# Minibinder mutations against a Streptomyces immunity protein

The target is immunity protein 53 of a Streptomyces polymorphic toxin system, or possibly one domain of it.

Target sequence: MVAPDGRDPGTNALAGLVRWYRSQCDGDWEHEYGVRLASLDNPGWHIEVDLLETDAEGRLMPKRRTDDGQGKWLVAWSDGEMFRASCDPGSLPEMLGLFQEFVFHEARGSGSRGAAGAVC

Starting binder sequence: NEEDEEEEAREFLEALAERHRAAGFDAQVRRLDDEERERLGGEAFFSLTVESPDGTKAIFYFTRSNNLEFRFGDVRDEDVVARIFEIAIQ

Modelled complex:
Amino acid sequence: MVAPDGRDPGTNALAGLVRWYRSQCDGDWEHEYGVRLASLDNPGWHIEVDLLETDAEGRLMPKRRTDDGQGKWLVAWSDGEMFRASCDPGSLPEMLGLFQEFVFHEARGSGSRGAAGAVC
Amino acid sequence: NEEDEEEEAREFLEALAERHRAAGFDAQVRRLDDEERERLGGEAFFSLTVESPDGTKAIFYFTRSNNLEFRFGDVRDEDVVARIFEIAIQ
Repeated sequence: MVAPDGRDPGTNALAGLVRWYRSQCDGDWEHEYGVRLASLDNPGWHIEVDLLETDAEGRLMPKRRTDDGQGKWLVAWSDGEMFRASCDPGSLPEMLGLFQEFVFHEARGSGSRGAAGAVC
Repeated sequence: NEEDEEEEAREFLEALAERHRAAGFDAQVRRLDDEERERLGGEAFFSLTVESPDGTKAIFYFTRSNNLEFRFGDVRDEDVVARIFEIAIQ
């Protein structure tokens, strides 16, 4: 899964997640909340992103599940307080890309509350 | 038993640290104290902190369920964080 420009899509998507995280840090949020990315032993990846007190607070996403029956699968949802997703080992770029679409669903203003001097 | 779990976690993280050191990062495995472990829900015994020359940091834990957990520290360059993670999963 190599993009035509030669960059690894997973690396680009992760950097986007980190940029969002950094923009939400305000010196308080990141001490109680955050982002957790972990491996699964079945195998795969799982991510949890706290949404409370971020620009995505309250944003719902009904559970979405795709499974091609050949080892490619992804499940994701948001209850407005947390975005959760899991995927097979090879679909990490897709999972992270889905989060990027989720947080950029509506145009985010530059300089939101998370940009001001946060340490992350 | 707990001593075996601790040693397994340490060995895993030290192997990971060597990969990051080979790539030019400062990588330090450190035992968590009781207070730190409590904050993490008792799931980890050690942390691996990886730091780039520009001061970007990322942290790994190896949990009791044998899962690698990745968290962000200080971030100066988001692409460096992504590179640190990429090295870990190669």

Every structure and every effect on binding described here is a computational prediction rather than a measurement.

## Design 1: E78Q

Problem: The reference, meaning the best design so far, is initially the starting binder. What is the expected binding outcome of its mutation E78Q?

Solution: Probably greatly diminished binding. In binder helix 3, E78 lies against target A15, V18 and R19 and forms a salt bridge with target R22. Glutamine is similar in size but uncharged, and the variant cannot be placed reliably on the target. A flexible polar side chain may need that salt bridge to be tolerated here.

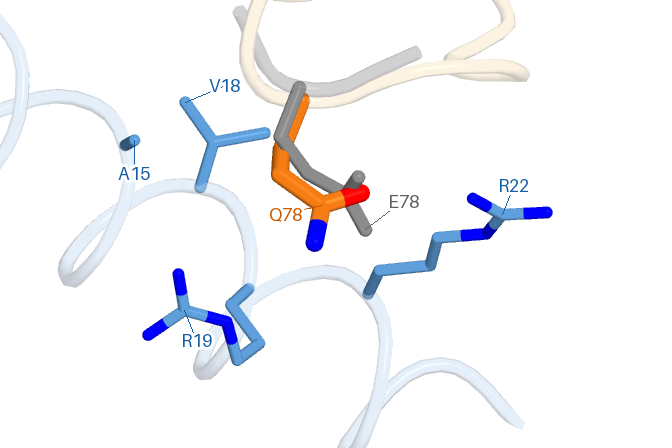
E78Q beside target A15, V18, R19 and R22, with the old side chain gray, the new one orange and target residues blue. In every panel, a dashed line is a polar contact in that particular model; the text follows the consensus of the predictions, so the two can differ.

## Design 2: R76W

Problem: Categorise R76W: is it predicted to be affinity-enhancing, affinity-reducing or affinity-neutral?

Solution: Affinity-reducing, by prediction. Binder loop residue R76 only grazes target R22, and with tryptophan the binding geometry becomes uncertain. The bulky ring may suit the loop poorly, but so faint a contact does not explain the loss.

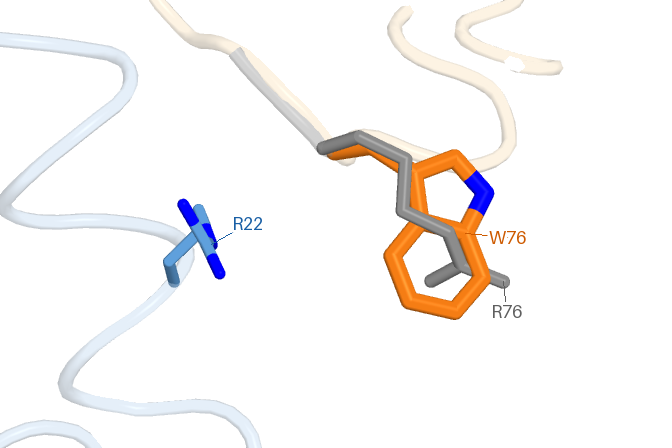
R76W beside target R22.

## Design 3: F70I

Problem: Should the F70I variant bind the target worse than the reference?

Solution: Yes, it is predicted to bind far worse. F70, in binder strand 4, pairs with target L37 through a backbone hydrogen bond. Isoleucine could make the same bond, yet no convincing complex emerges. This suggests that side-chain shape matters, with branching next to the backbone perhaps fitting badly.

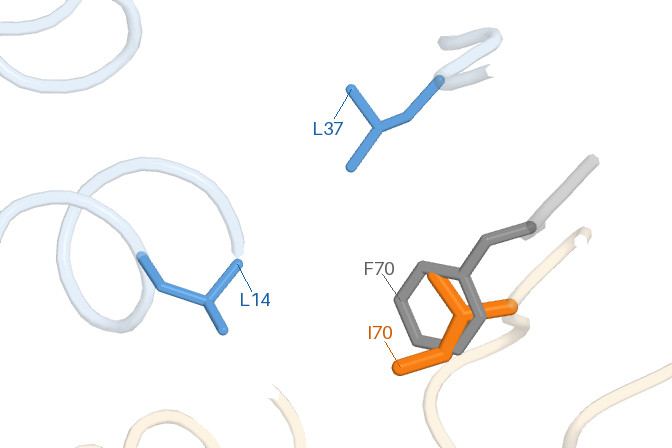
F70I with target L14 and L37.

## Design 4: F72D/R76L

Problem: What happens to binding when the binder carries F72D/R76L?

Solution: Binding probably deteriorates sharply. F72 in binder strand 4 nestles among target L17, V18, Y21 and V35, while binder R76 is peripheral. The variant has no dependable placement. Putting a charged aspartate in that hydrophobic patch is the likelier cause, although the two mutations are not tested separately.

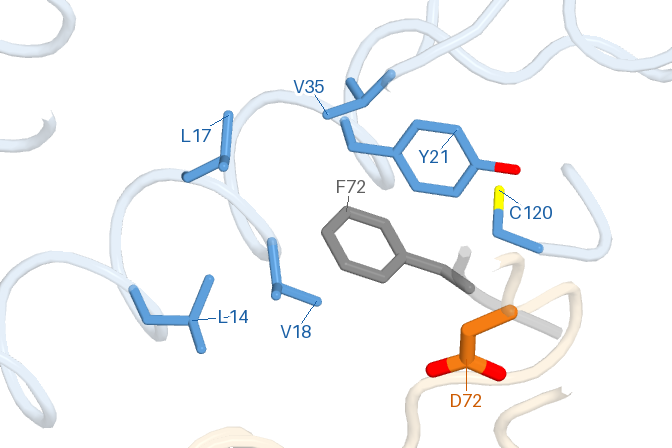
F72D, laid onto the reference's pose, with target L14, L17, V18, Y21, V35 and C120.

## Design 5: E78P

Problem: Report the expected binding outcome of E78P relative to the reference.

Solution: Likely improved, and E78P is carried forward. Proline gives up the salt bridge but rests against target A15, V18, R19 and R22. Elsewhere, binder F70 gains packing against target L37, while binder V75 loses its backbone hydrogen bond to target R22. Proline often suits the start of a helix, and its rigid, nonpolar ring may offer a close fit that glutamine cannot.

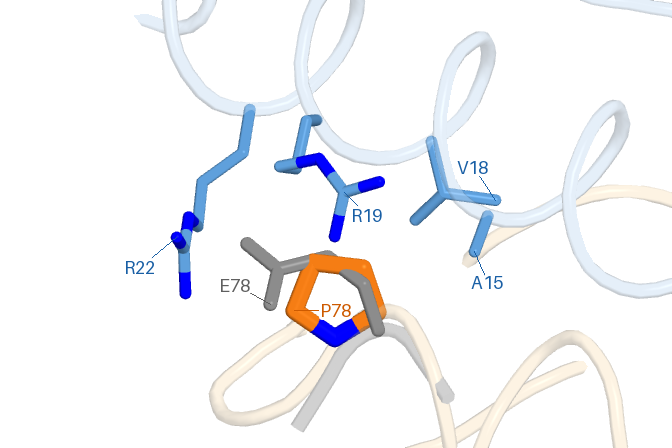
E78P against target A15, V18, R19 and R22.

## Design 6: F72L/G73K/E86L

Problem: Where does F72L/G73K/E86L stand relative to the reference in binding the target?

Solution: Far behind, according to the prediction. In the reference, binder F72 occupies the hydrophobic patch, its strand neighbour G73 brushes target Y21, and E86 in helix 3 sits near the like-charged target D8. The variant's contacts cannot be assigned with confidence. Replacing a small, flexible glycine with lysine could disturb the strand, but no single mutation can be blamed.

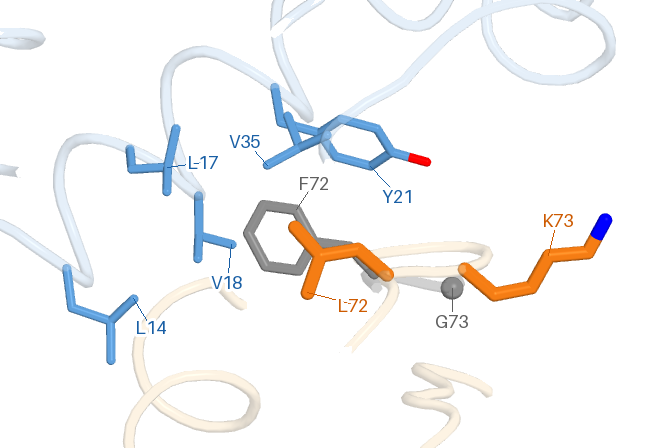
F72L/G73K with target L14, L17, V18, Y21 and V35.

## Design 7: L68A

Problem: What is the expected binding outcome of L68A?

Solution: Probably much diminished binding. L68 in binder strand 4 hydrogen-bonds through its backbone to target S39, and alanine preserves that bonding, so the contacts do not explain the drop. Leucine may help hold the strand in place within the binder.

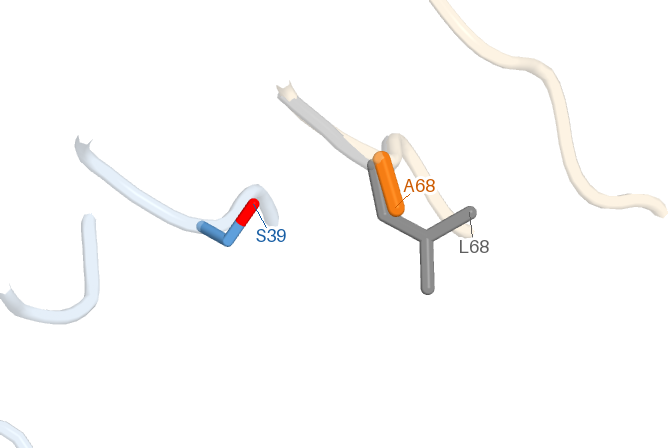
L68A beside target S39.

## Design 8: F72V/P78E/D79W

Problem: Categorise the predicted effect of F72V/P78E/D79W: affinity-enhancing, affinity-reducing or affinity-neutral.

Solution: Expected to be strongly affinity-reducing. The mutations shrink binder F72 in the hydrophobic patch, remove the proline facing the target helix, and add bulk at helix 3 position 79, which previously skims target A15 and R19. No trustworthy bound arrangement results, and any of the three could contribute.

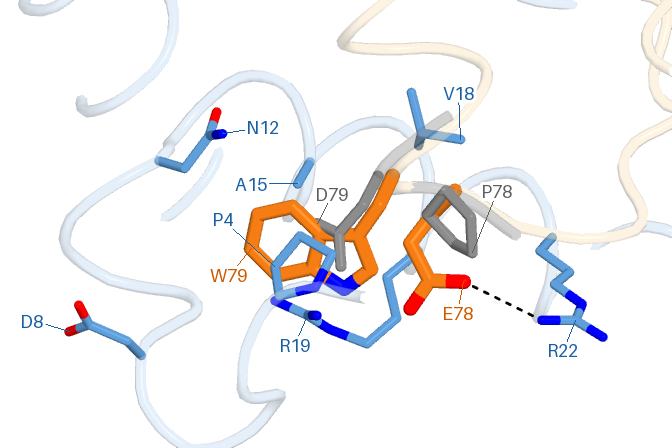
P78E/D79W with target P4, D8, N12, A15, V18, R19 and R22.

## Design 9: F70M/F72L/R76E

Problem: Should the F70M/F72L/R76E variant bind worse than the reference?

Solution: No, it is predicted to bind better, and all three mutations join E78P. Binder M70 keeps the backbone bond to target L37, though not phenylalanine's packing there. Binder L72 loses target L17 but retains V18, Y21 and V35, and the backbones of binder L72 and G73 now hydrogen-bond to Y21.

In the binder loop, position 76 gives up a backbone hydrogen bond to target R22 while V75 regains one. The apparent costs are that binder D74 approaches the like-charged target E30 and binder A82 leaves target L14. Slimmer hydrophobic side chains may let the strand settle against Y21, and R76E removes a positive charge near R22, but the credit belongs to the set.

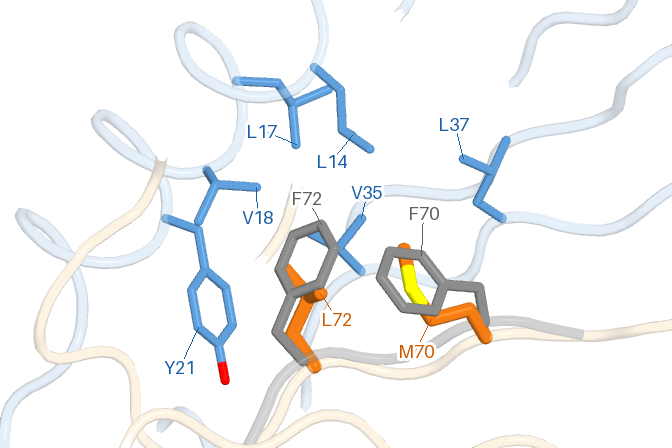
F70M/F72L with target L14, L17, V18, Y21, V35 and L37.

## Design 10: D79N

Problem: What happens to binding when the binder carries D79N?

Solution: Binding probably deteriorates. In this reference, D79 of binder helix 3 forms a salt bridge with target R19, whereas asparagine merely grazes target A15. Losing the charge pair is the likely cost, even though binder E86 also ceases to lie close to target D8.

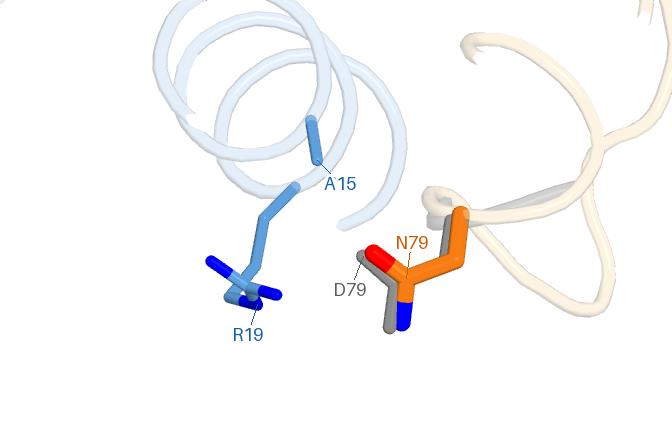
D79N beside target A15 and R19.

## Design 11: E86Q

Problem: Report the expected binding outcome of E86Q relative to the reference.

Solution: Likely comparable, so the reference stays. Glutamine removes the negative charge near target D8 and leans against target T11. These changes look helpful but seem too small to matter.

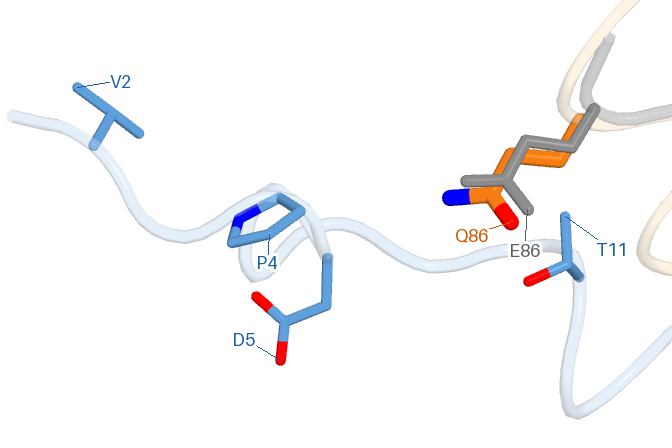
E86Q with target V2, P4, D5 and T11.

## Design 12: E86K

Problem: Where does E86K stand relative to the reference in binding the target?

Solution: Ahead in predicted binding, and E86K is kept. Lysine also ends the like-charge pairing with target D8, while making only glancing contact with target T11. Since neutral glutamine brings no gain, longer-range attraction to this acidic part of the target may be responsible, although no salt bridge appears.

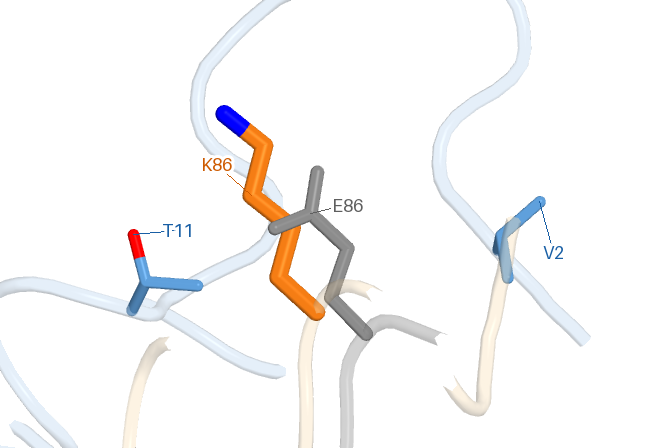
E86K with target V2 and T11.

## Design 13: R39A/F62I

Problem: What is the expected binding outcome of R39A/F62I?

Solution: Probably improved binding, and both mutations enter the reference. Binder positions 39, in helix 2, and 62, in strand 3, make no lasting contact with the target before or after. Binder N67, however, gains hydrogen bonds to target S39 and D41 in place of one to the D41 backbone. The benefit may come indirectly from adjusting the binder's fold, and neither mutation can be credited alone.

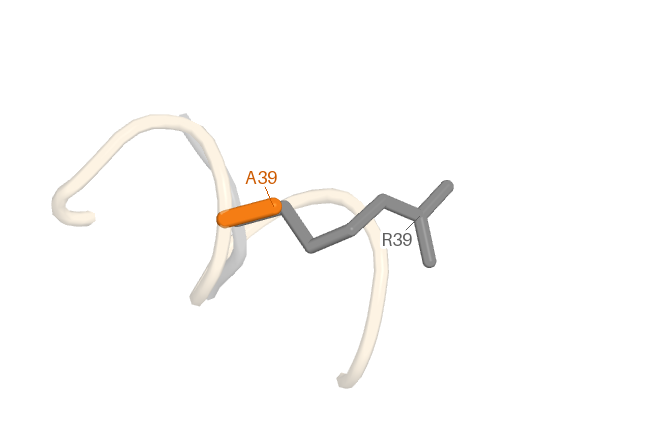
R39A, with no target residue near enough to be drawn.

## Design 14: P78W/K86I

Problem: Categorise the predicted effect of P78W/K86I: affinity-enhancing, affinity-reducing or affinity-neutral.

Solution: Strongly affinity-reducing, as modelled. Binder P78 fits against target A15, V18, R19 and R22, while binder K86 lightly meets target M1 and T11. The variant finds no well-defined position on the target. Tryptophan plausibly crowds the target helix, and losing lysine's charge may add to the damage.

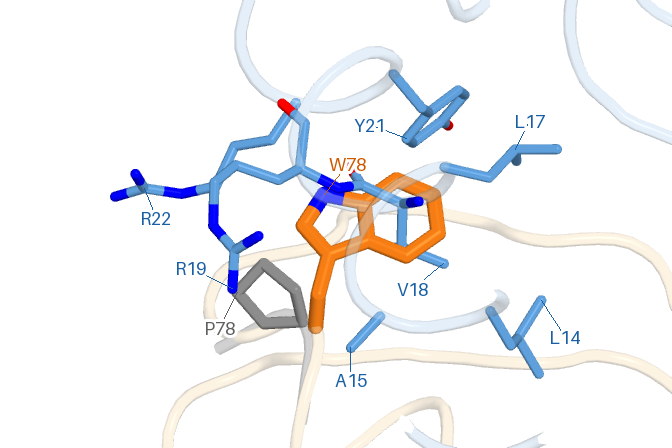
P78W, laid onto the reference's pose, with target L14, A15, L17, V18, R19, Y21 and R22.

## Design 15: M70S

Problem: Should the M70S variant bind worse than the reference?

Solution: Yes, far worse binding is expected. Binder M70 pairs with the backbone of target L37, and with serine the complex is no longer reliably predicted. Taken with F70I, this suggests a need for a sizeable hydrophobic side chain that does not branch next to the backbone.

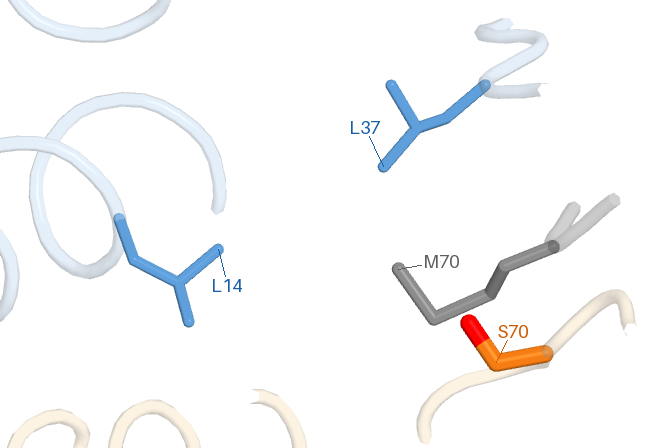
M70S with target L14 and L37.

## Design 16: P78E

Problem: What happens to binding when the binder carries P78E?

Solution: Binding probably deteriorates greatly. The restored glutamate still meets target A15, V18 and R19 and recovers its salt bridge with R22, while binder N67 loses its hydrogen bond to target D41. Proline's rigidity and compact fit appear to be worth more here than a charge pair.

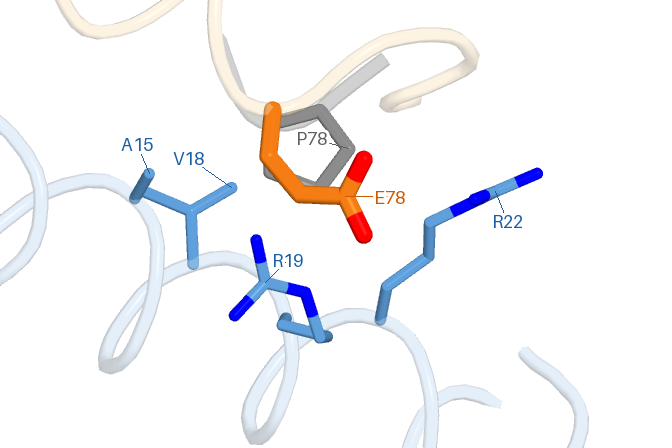
P78E against target A15, V18, R19 and R22.

## The best design and what the target wants

Design 13 is the best overall. It carries R39A/F62I/F70M/F72L/R76E/E78P/E86K, has a confidently modelled interface, and is predicted to bind far better than the starting binder.

Final binder sequence: NEEDEEEEAREFLEALAERHRAAGFDAQVRRLDDEEREALGGEAFFSLTVESPDGTKAIFYITRSNNLEMRLGDVEDPDVVARIFKIAIQ

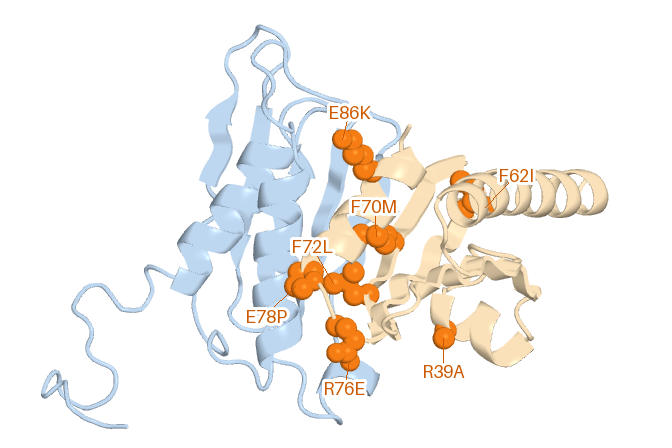
The final complex, with the target pale blue, the binder pale orange and side chains that differ from the start as orange spheres.

The predictions favor a binder that pairs a strand with the target's strand and covers the neighbouring hydrophobic surface. Binder L68 and M70 make the backbone bonds to target S39 and L37, flanked by hydrogen bonds from binder N67 to target S39 and D41, and from binder L72 and G73 to target Y21. Binder V75 and V81 cover target V18, binder F85 meets target L14, L37, W45 and L92, and binder I89 also meets W45, although these four binder positions are never varied.

The favored side chains are leucine at binder position 68, methionine or phenylalanine at 70, and leucine or phenylalanine at 72. M70 and L72 do best in combination with E76. In helix 3, the predictions prefer proline at 78, aspartate at 79 near target R19, and lysine at 86. Away from the interface, R39A/F62I helps as a pair.

The predictions disfavor alanine at 68, isoleucine or serine at 70, tryptophan at 76, glutamine or glutamate at 78, and asparagine at 79. Aspartate or valine at 72, lysine at 73 and tryptophan at 78 or 79 also look best avoided, though that evidence comes only from combined mutations.